Researcher: The target is a winged helix-turn-helix transcriptional regulator from Rhodobacterales, possibly just one domain of it. Its site combines an exposed strand with a neighboring helix, and the binder is an 81-residue miniprotein.

Target: MLDDSDRRLLRHLQADPEQSMAALSTATGIPVATCYKRRDRLREQGVLRGQRMVLNWPALGFTVEVSLRVTLDKTNPRAFDEFLTAARDVPEVTEIQTFLGRVDVRLTVIARTMPHYQEIYRARILTLPHIADIEALMHVATIKDAEALPI

Starting binder: SKEERKKEARKRIKEVYKFAKEEMKDFDVDNIDDLLVEALEYLKSYEGDDIEWLFRFNLKNKSAKFAIIFGDVVFEVSGSQ

In silico complex, binder last:
Amino acid sequence: MLDDSDRRLLRHLQADPEQSMAALSTATGIPVATCYKRRDRLREQGVLRGQRMVLNWPALGFTVEVSLRVTLDKTNPRAFDEFLTAARDVPEVTEIQTFLGRVDVRLTVIARTMPHYQEIYRARILTLPHIADIEALMHVATIKDAEALPI
Amino acid sequence: SKEERKKEARKRIKEVYKFAKEEMKDFDVDNIDDLLVEALEYLKSYEGDDIEWLFRFNLKNKSAKFAIIFGDVVFEVSGSQ
């Protein structure tokens, strides 16, 4: 169960995950030893799962991001397994999520340009097994990109 | 800046239109060129930043839909083979 000190610690860790524990202690008002202890407990509890580098894909030349919403033809009971297995092998697919509803799977596809996306779409997406319906959605502009939980 | 984002949005809208027009060339689609003109005109006065595009292909009934979405306002066309 998270208390107010845990929430304060998490807010500062989200804002600057690479800060020293001394800096974290100063920023939160929590003694250094307690910062270590709480962080370790939060990791053990699975609240704090880790950290990873977040790359700026547009700066690396990936300027197209498309959300694909896929409905599968489920007359074959292995449709999900076969689709997911094939989709995992597509390098440009960066996320795969499954749903209970009209949409079965969501894929996130990245590409350098619209012509590059078109090539990926035709060669690697439309060729995935068991597709019944596919809907692509792309944002032309980003309004909000919040990376922090409102703790 | 907002001017730069509108310039990029204009460019992207033209790119997605080209994609949709090519993918829908064998569909019986009304007024896809008019959609581009209307969307670019609307962009001139659009004050929001929430611009999306959608392309849907239903493989069972061989139908497709293309839309450009400005918040709650939608410019769309559809067709079938």

How do they meet?

Modeller: All the structures and effects here come from a prediction model, so real binding may differ. The binder's first strand pairs with the target's backbone from A132 to V140, while its first helix lies against target helix residues M114, Y117, Q118, Y121 and R122.

Researcher: The first step mutates the binder from V to A at position 16 and L to R at position 54. In the helix, V16 touches target M114; in the strand, L54 touches target E135. What happens?

Modeller: The modelled interface improves greatly, making this the running best. A16 only grazes M114, while R54 lies against target L137, near the positive R69. Binder E22 and E23 gain contacts with the target helix. The smaller alanine may let the helices settle together, but the contacts don't clearly explain so large a gain.

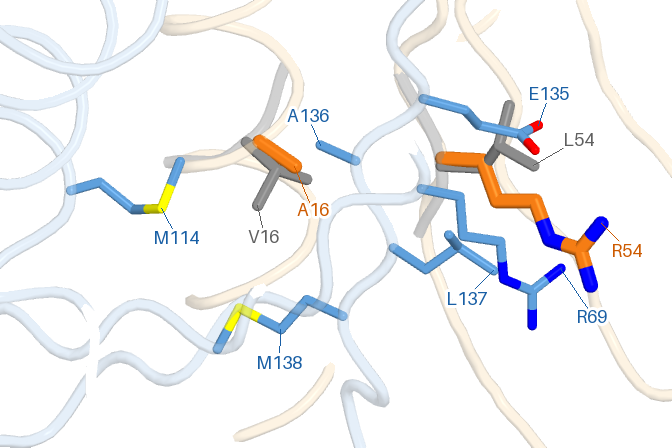
V to A at position 16 and L to R at position 54 near target M114, E135 and L137, with old side chains gray, new ones orange and target residues blue. Dashes in these pictures mark polar contacts in a single prediction; the text follows the consensus of the predictions, so the two can differ.

Researcher: Next come R to V at position 12 and I to R at position 51. Helix residue R12 hydrogen-bonds to the target's T63 backbone and touches M138 and V140. I51 pairs with V140 and rests against it.

Modeller: This is predicted to bind far worse than the running best, and the model cannot place the binder reliably. Both mutations alter the cover over V140, and putting a charge against that nonpolar residue may be costly.

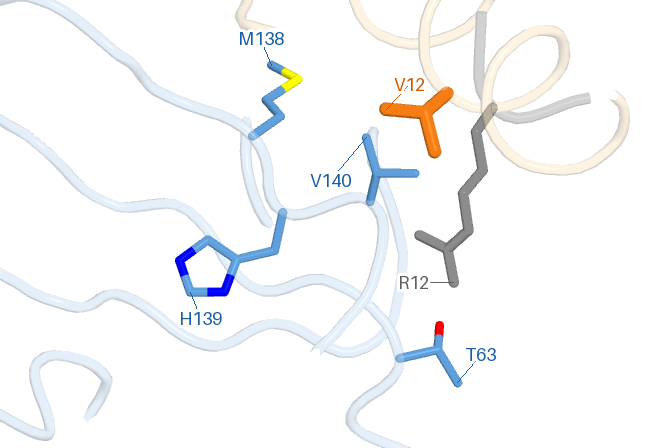
R to V at position 12, with target T63, M138 and V140.

Researcher: What about R to K at both positions 12 and 56? R12 reaches target T63, M138 and V140, and strand residue R56 forms a salt bridge with target D133.

Modeller: The pair is computed to be strongly unfavorable. K12 retains only V140, whereas K56 keeps the salt bridge. Binder N58 and K60 also lose their hold on target D133 and A132. Preserving charge doesn't preserve shape, and the loosening at both ends of the site may explain the drop.

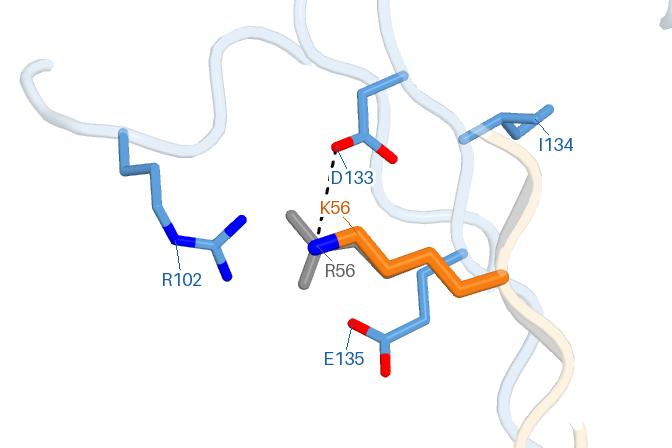
R to K at position 56, with target R102, D133 and E135.

Researcher: Take E to M at position 23 and F to Y at position 57. E23 hydrogen-bonds to target Q118 and salt-bridges R122, while F57 pairs with the backbone of target I134.

Modeller: By the model, that design is less likely to bind. Y57 keeps the pairing and reaches target L126. M23 touches Y121 and R122 but can't reproduce glutamate's polar bonds, which is a plausible cost.

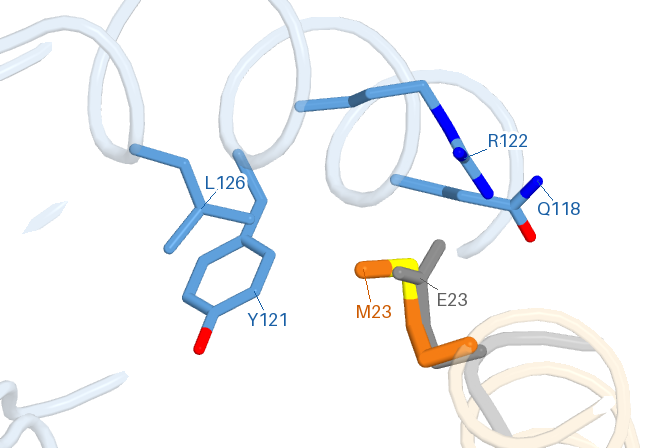
E to M at position 23, with target Q118, Y121 and R122.

Researcher: And A to D at position 9 with E to S at position 22, both in the helix? A9 skims target V140, and E22 touches Q118 and salt-bridges R122.

Modeller: The modelled interface deteriorates. D9 still only skims V140, and S22 hydrogen-bonds to Q118 and R122, while binder R12 loses T63 and M138. Neutral serine may be a poor substitute for an acid facing arginine, or aspartate may disturb R12.

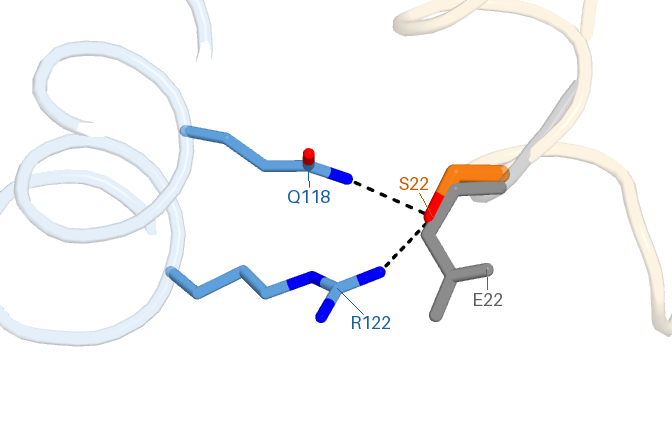
E to S at position 22, with target Q118 and R122.

Researcher: Now R to Q at position 56 and L to A at position 59. R56 has its salt bridge to target D133. L59, in the loop after the strand, touches target I131 and pairs with A132.

Modeller: These are expected to reduce affinity. Q56 replaces the salt bridge with a hydrogen bond, and A59 keeps the backbone pairing but no longer reaches I131. That lost nonpolar contact could matter, though the mutations can't be separated.

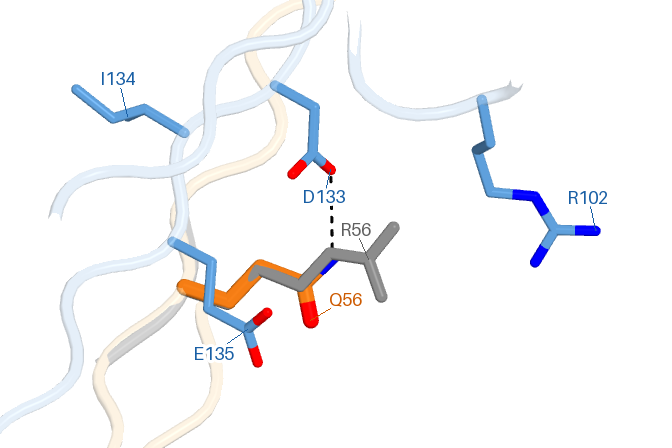
R to Q at position 56, with target R102, D133 and E135.

Researcher: The next step is W to F at position 53 and F to R at position 57. W53 touches target V66, M114, A136 and M138, and both residues take part in strand pairing.

Modeller: The result is predicted to bind better and becomes the running best. Both keep their backbone bonds. F53 lies against M138 and V140, and binder F55 now meets target Y121. The smaller ring may let the strand seat more comfortably, although R57 could contribute too.

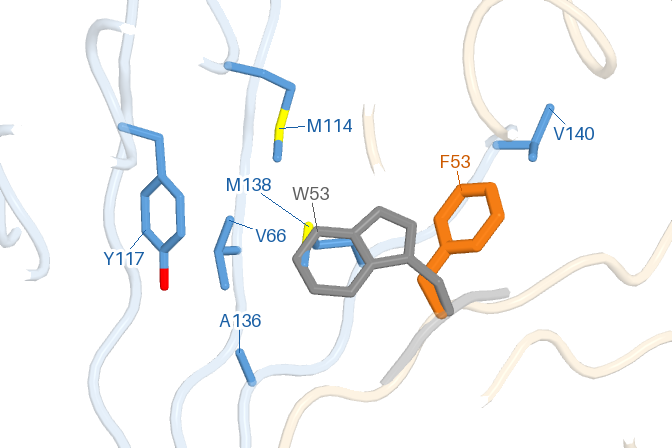
W to F at position 53, with target V66, M114, M138 and V140.

Researcher: What does F to Y at position 55 do alone? F55 touches target Y121 and pairs with A136.

Modeller: Predicted binding is essentially unchanged, so phenylalanine stays. Y55 makes the same contacts, suggesting that the ring does the work and the hydroxyl adds little.

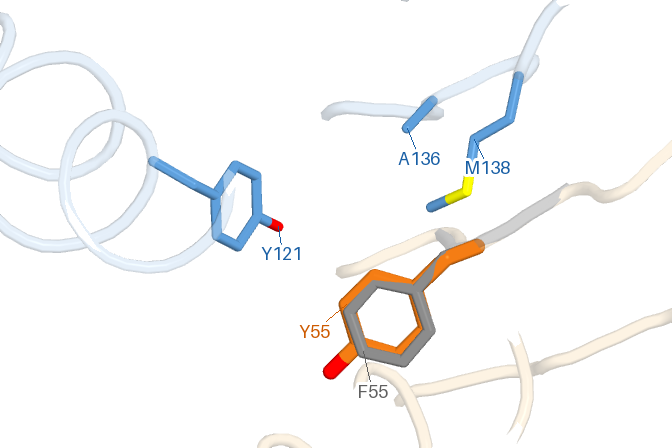
F to Y at position 55, with target Y121, A136 and M138.

Researcher: Consider E to R at position 52 and N to D at position 58. On the strand, E52 touches target H139, and N58 hydrogen-bonds to target D133.

Modeller: The modelled interface deteriorates sharply. R52 finds no lasting partner, D58 puts a negative charge beside D133, and binder I51 loses its pairing with V140. Repulsion at one end of the strand and fraying at the other are likely causes.

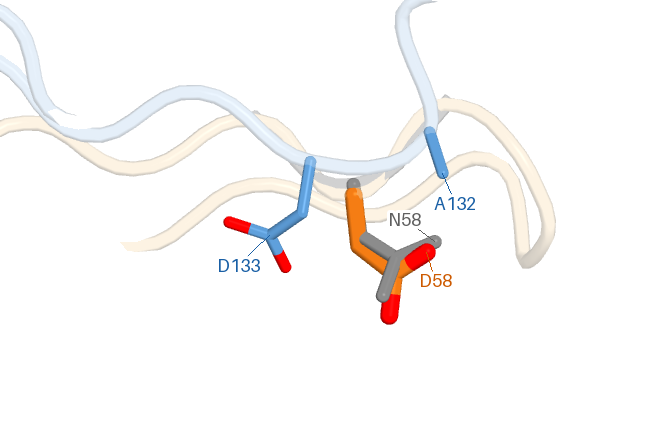
N to D at position 58, with target A132 and D133.

Researcher: How about R to E at position 54 with R to Q at position 56? R54 rests against target L137, and R56 salt-bridges D133.

Modeller: That is expected to reduce affinity substantially. E54 keeps L137 but sits near target E135, while Q56 hydrogen-bonds to D133. Removing positive charges and adding a negative one probably clashes with this acidic stretch.

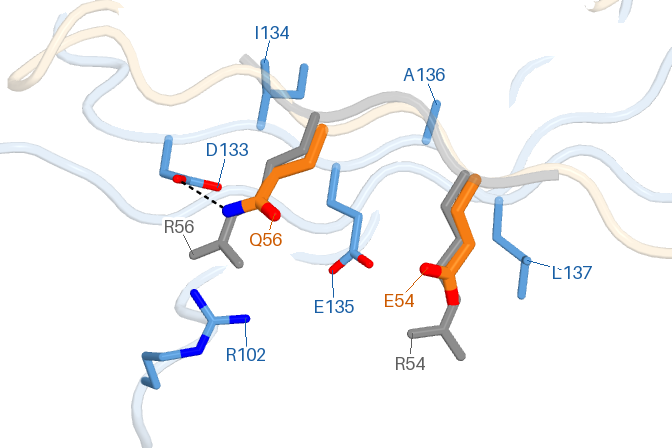
R to E at position 54 and R to Q at position 56, with target D133, E135 and L137.

Researcher: Back in the helix, there is F to W at position 19. F19 nestles among target M114, Y117, Q118 and Y121.

Modeller: Tryptophan is computed to be unfavorable. It still touches those residues and adds M138, but binder E22 and E23 lose close contact with Q118. The larger ring may push its neighbors away from the target helix.

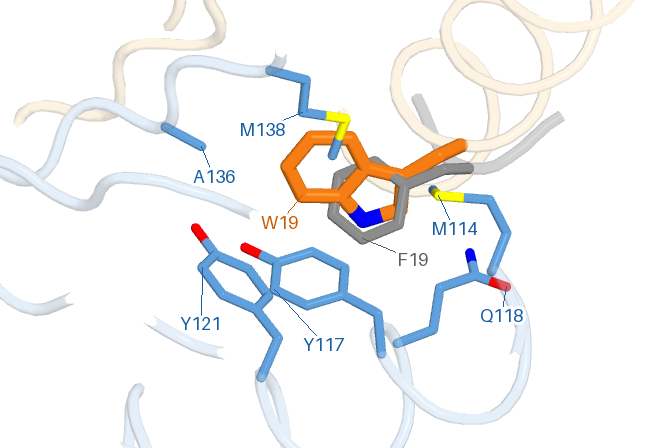
F to W at position 19, with target M114, Y117, Q118, Y121 and M138.

Researcher: And R to M at position 54 by itself, where arginine touches target L137?

Modeller: The design is about as likely to bind as before, by the model, and R54 stays. M54 touches both E135 and L137. A long neutral side chain seems to suffice, so positive charge is apparently optional here.

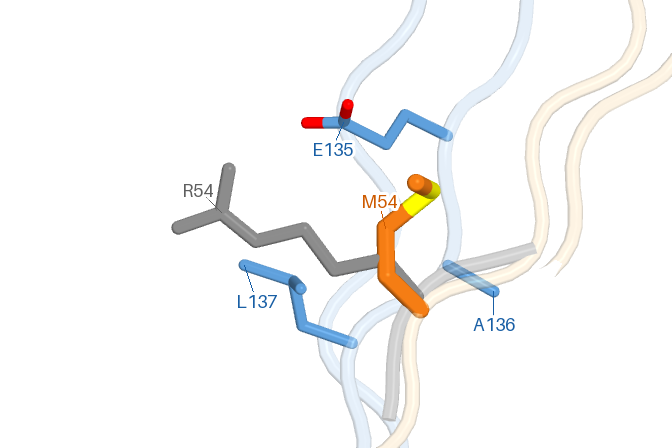
R to M at position 54, with target E135, A136 and L137.

Researcher: Next are R to N at position 12 and R to Y at position 56. In the running best, R12 touches only target V140, while R56 lies along D133 and E135 with its salt bridge.

Modeller: The pair is computed to be roughly neutral and isn't kept. N12 has no consistent contact, and binder I51 loses V140. Y56 still covers D133 and E135, without arginine's repulsion from target R102. The contacts don't readily explain this tolerance, but neither arginine appears indispensable in this combination.

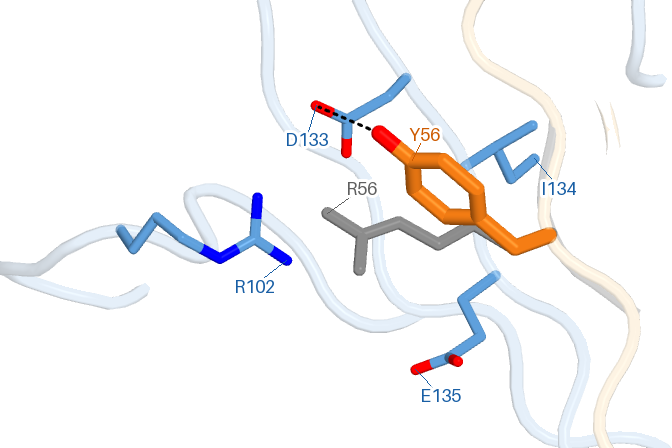
R to Y at position 56, with target R102, D133 and E135.

Researcher: What of F to H at position 19 and L to E at position 59? F19 sits among target M114, Y117, Q118 and Y121, and L59 touches I131 and A132.

Modeller: By the model, binding becomes far less likely, and no dependable bound arrangement emerges. Both mutations make a nonpolar contact more polar, which may remove anchors on the target's helix and loop at once.

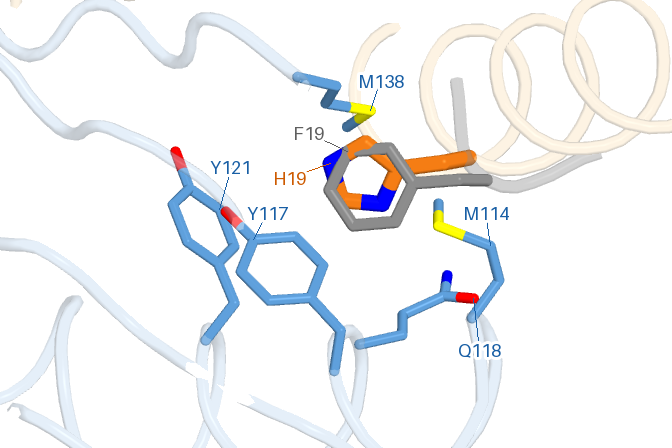
F to H at position 19, with target M114, Y117, Q118 and Y121.

Researcher: Then comes E to W at position 52. E52 lies against target H139.

Modeller: This is expected to enhance affinity, and it joins the running best. W52 covers M138 as well as H139, and binder R12 gains hydrogen bonds to the backbone of target H139 and V140. The broad ring probably buries more of the target strand and steadies its surroundings.

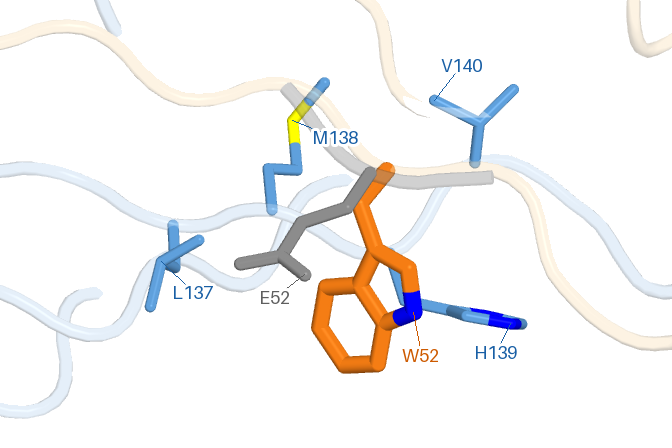
E to W at position 52, with target L137, M138 and H139.

Researcher: Take R to T at position 5 and K to R at position 60. Early in the helix, R5 touches target I143 and hydrogen-bonds to its backbone. Loop residue K60 touches target A132 and salt-bridges D73.

Modeller: The modelled interface improves, and both mutations are carried forward. T5 lies against I143 and A146, while R60 keeps only A132. Since polar bonds are lost, a snugger fit of compact threonine against the target's tail may be responsible, though neither mutation is isolated.

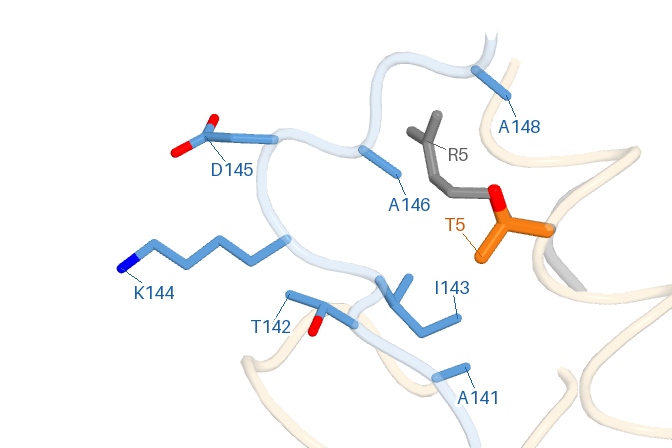
R to T at position 5, with target I143, K144 and A146.

Researcher: What about F to V at position 19 and L to V at position 59? F19 contacts target M114, Y117, Q118 and Y121; L59 touches I131 and pairs with A132.

Modeller: That design is predicted to bind much worse. V59 keeps the loop contacts, but V19 no longer reaches Y117 or Y121. Valine is probably too short for this aromatic patch, despite being nonpolar.

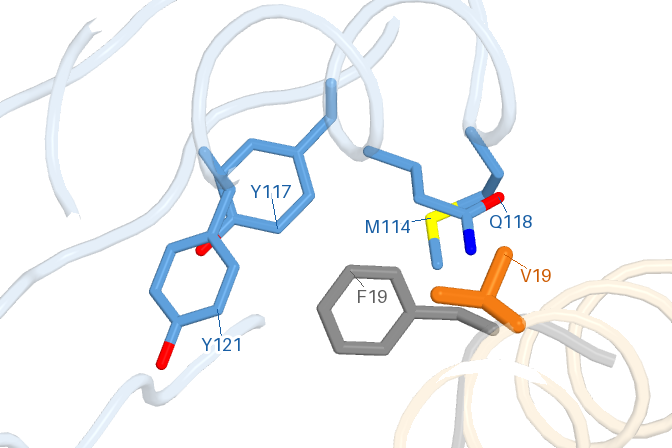
F to V at position 19, with target M114, Y117, Q118 and Y121.

Researcher: Which design is best overall?

Modeller: The one carrying T5, A16, W52, F53, R54, R57 and R60. It is predicted to bind far better than the start, with a confidently modelled interface.

Final binder: SKEETKKEARKRIKEAYKFAKEEMKDFDVDNIDDLLVEALEYLKSYEGDDIWFRFRRNLRNKSAKFAIIFGDVVFEVSGSQ

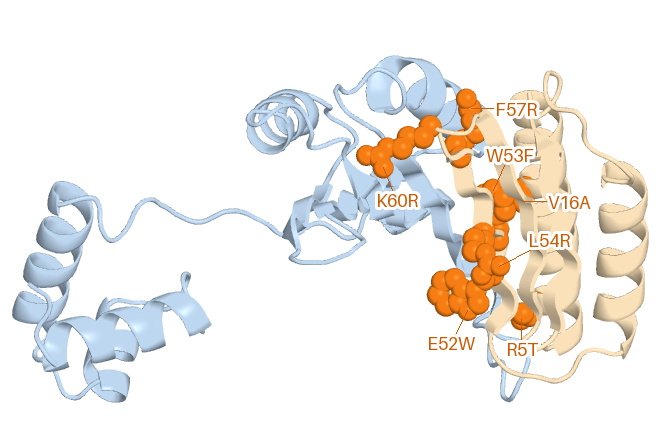
The final complex, with the target pale blue, the binder pale orange and side chains that differ from the start as orange spheres.

Researcher: So what does this target want from a binder?

Modeller: The predictions favor a strand paired along target A132 to V140, with nonpolar I51 against V140, a broad W52 over M138 and H139, and aromatic rings at binder positions 53 and 55. Position 54 accepts arginine or methionine. In the helix, they favor phenylalanine at 19 against Y117 and Y121, and glutamates at 22 and 23 facing R122.

Smaller residues at 5, 16 and 53 also look helpful, as does keeping L59 against I131, though that evidence comes from paired mutations. The predictions argue against a larger ring at 19 and, again from pairs, against a short or polar residue there, arginine at 51 or 52, and acids at 54 or 58 facing target E135 and D133.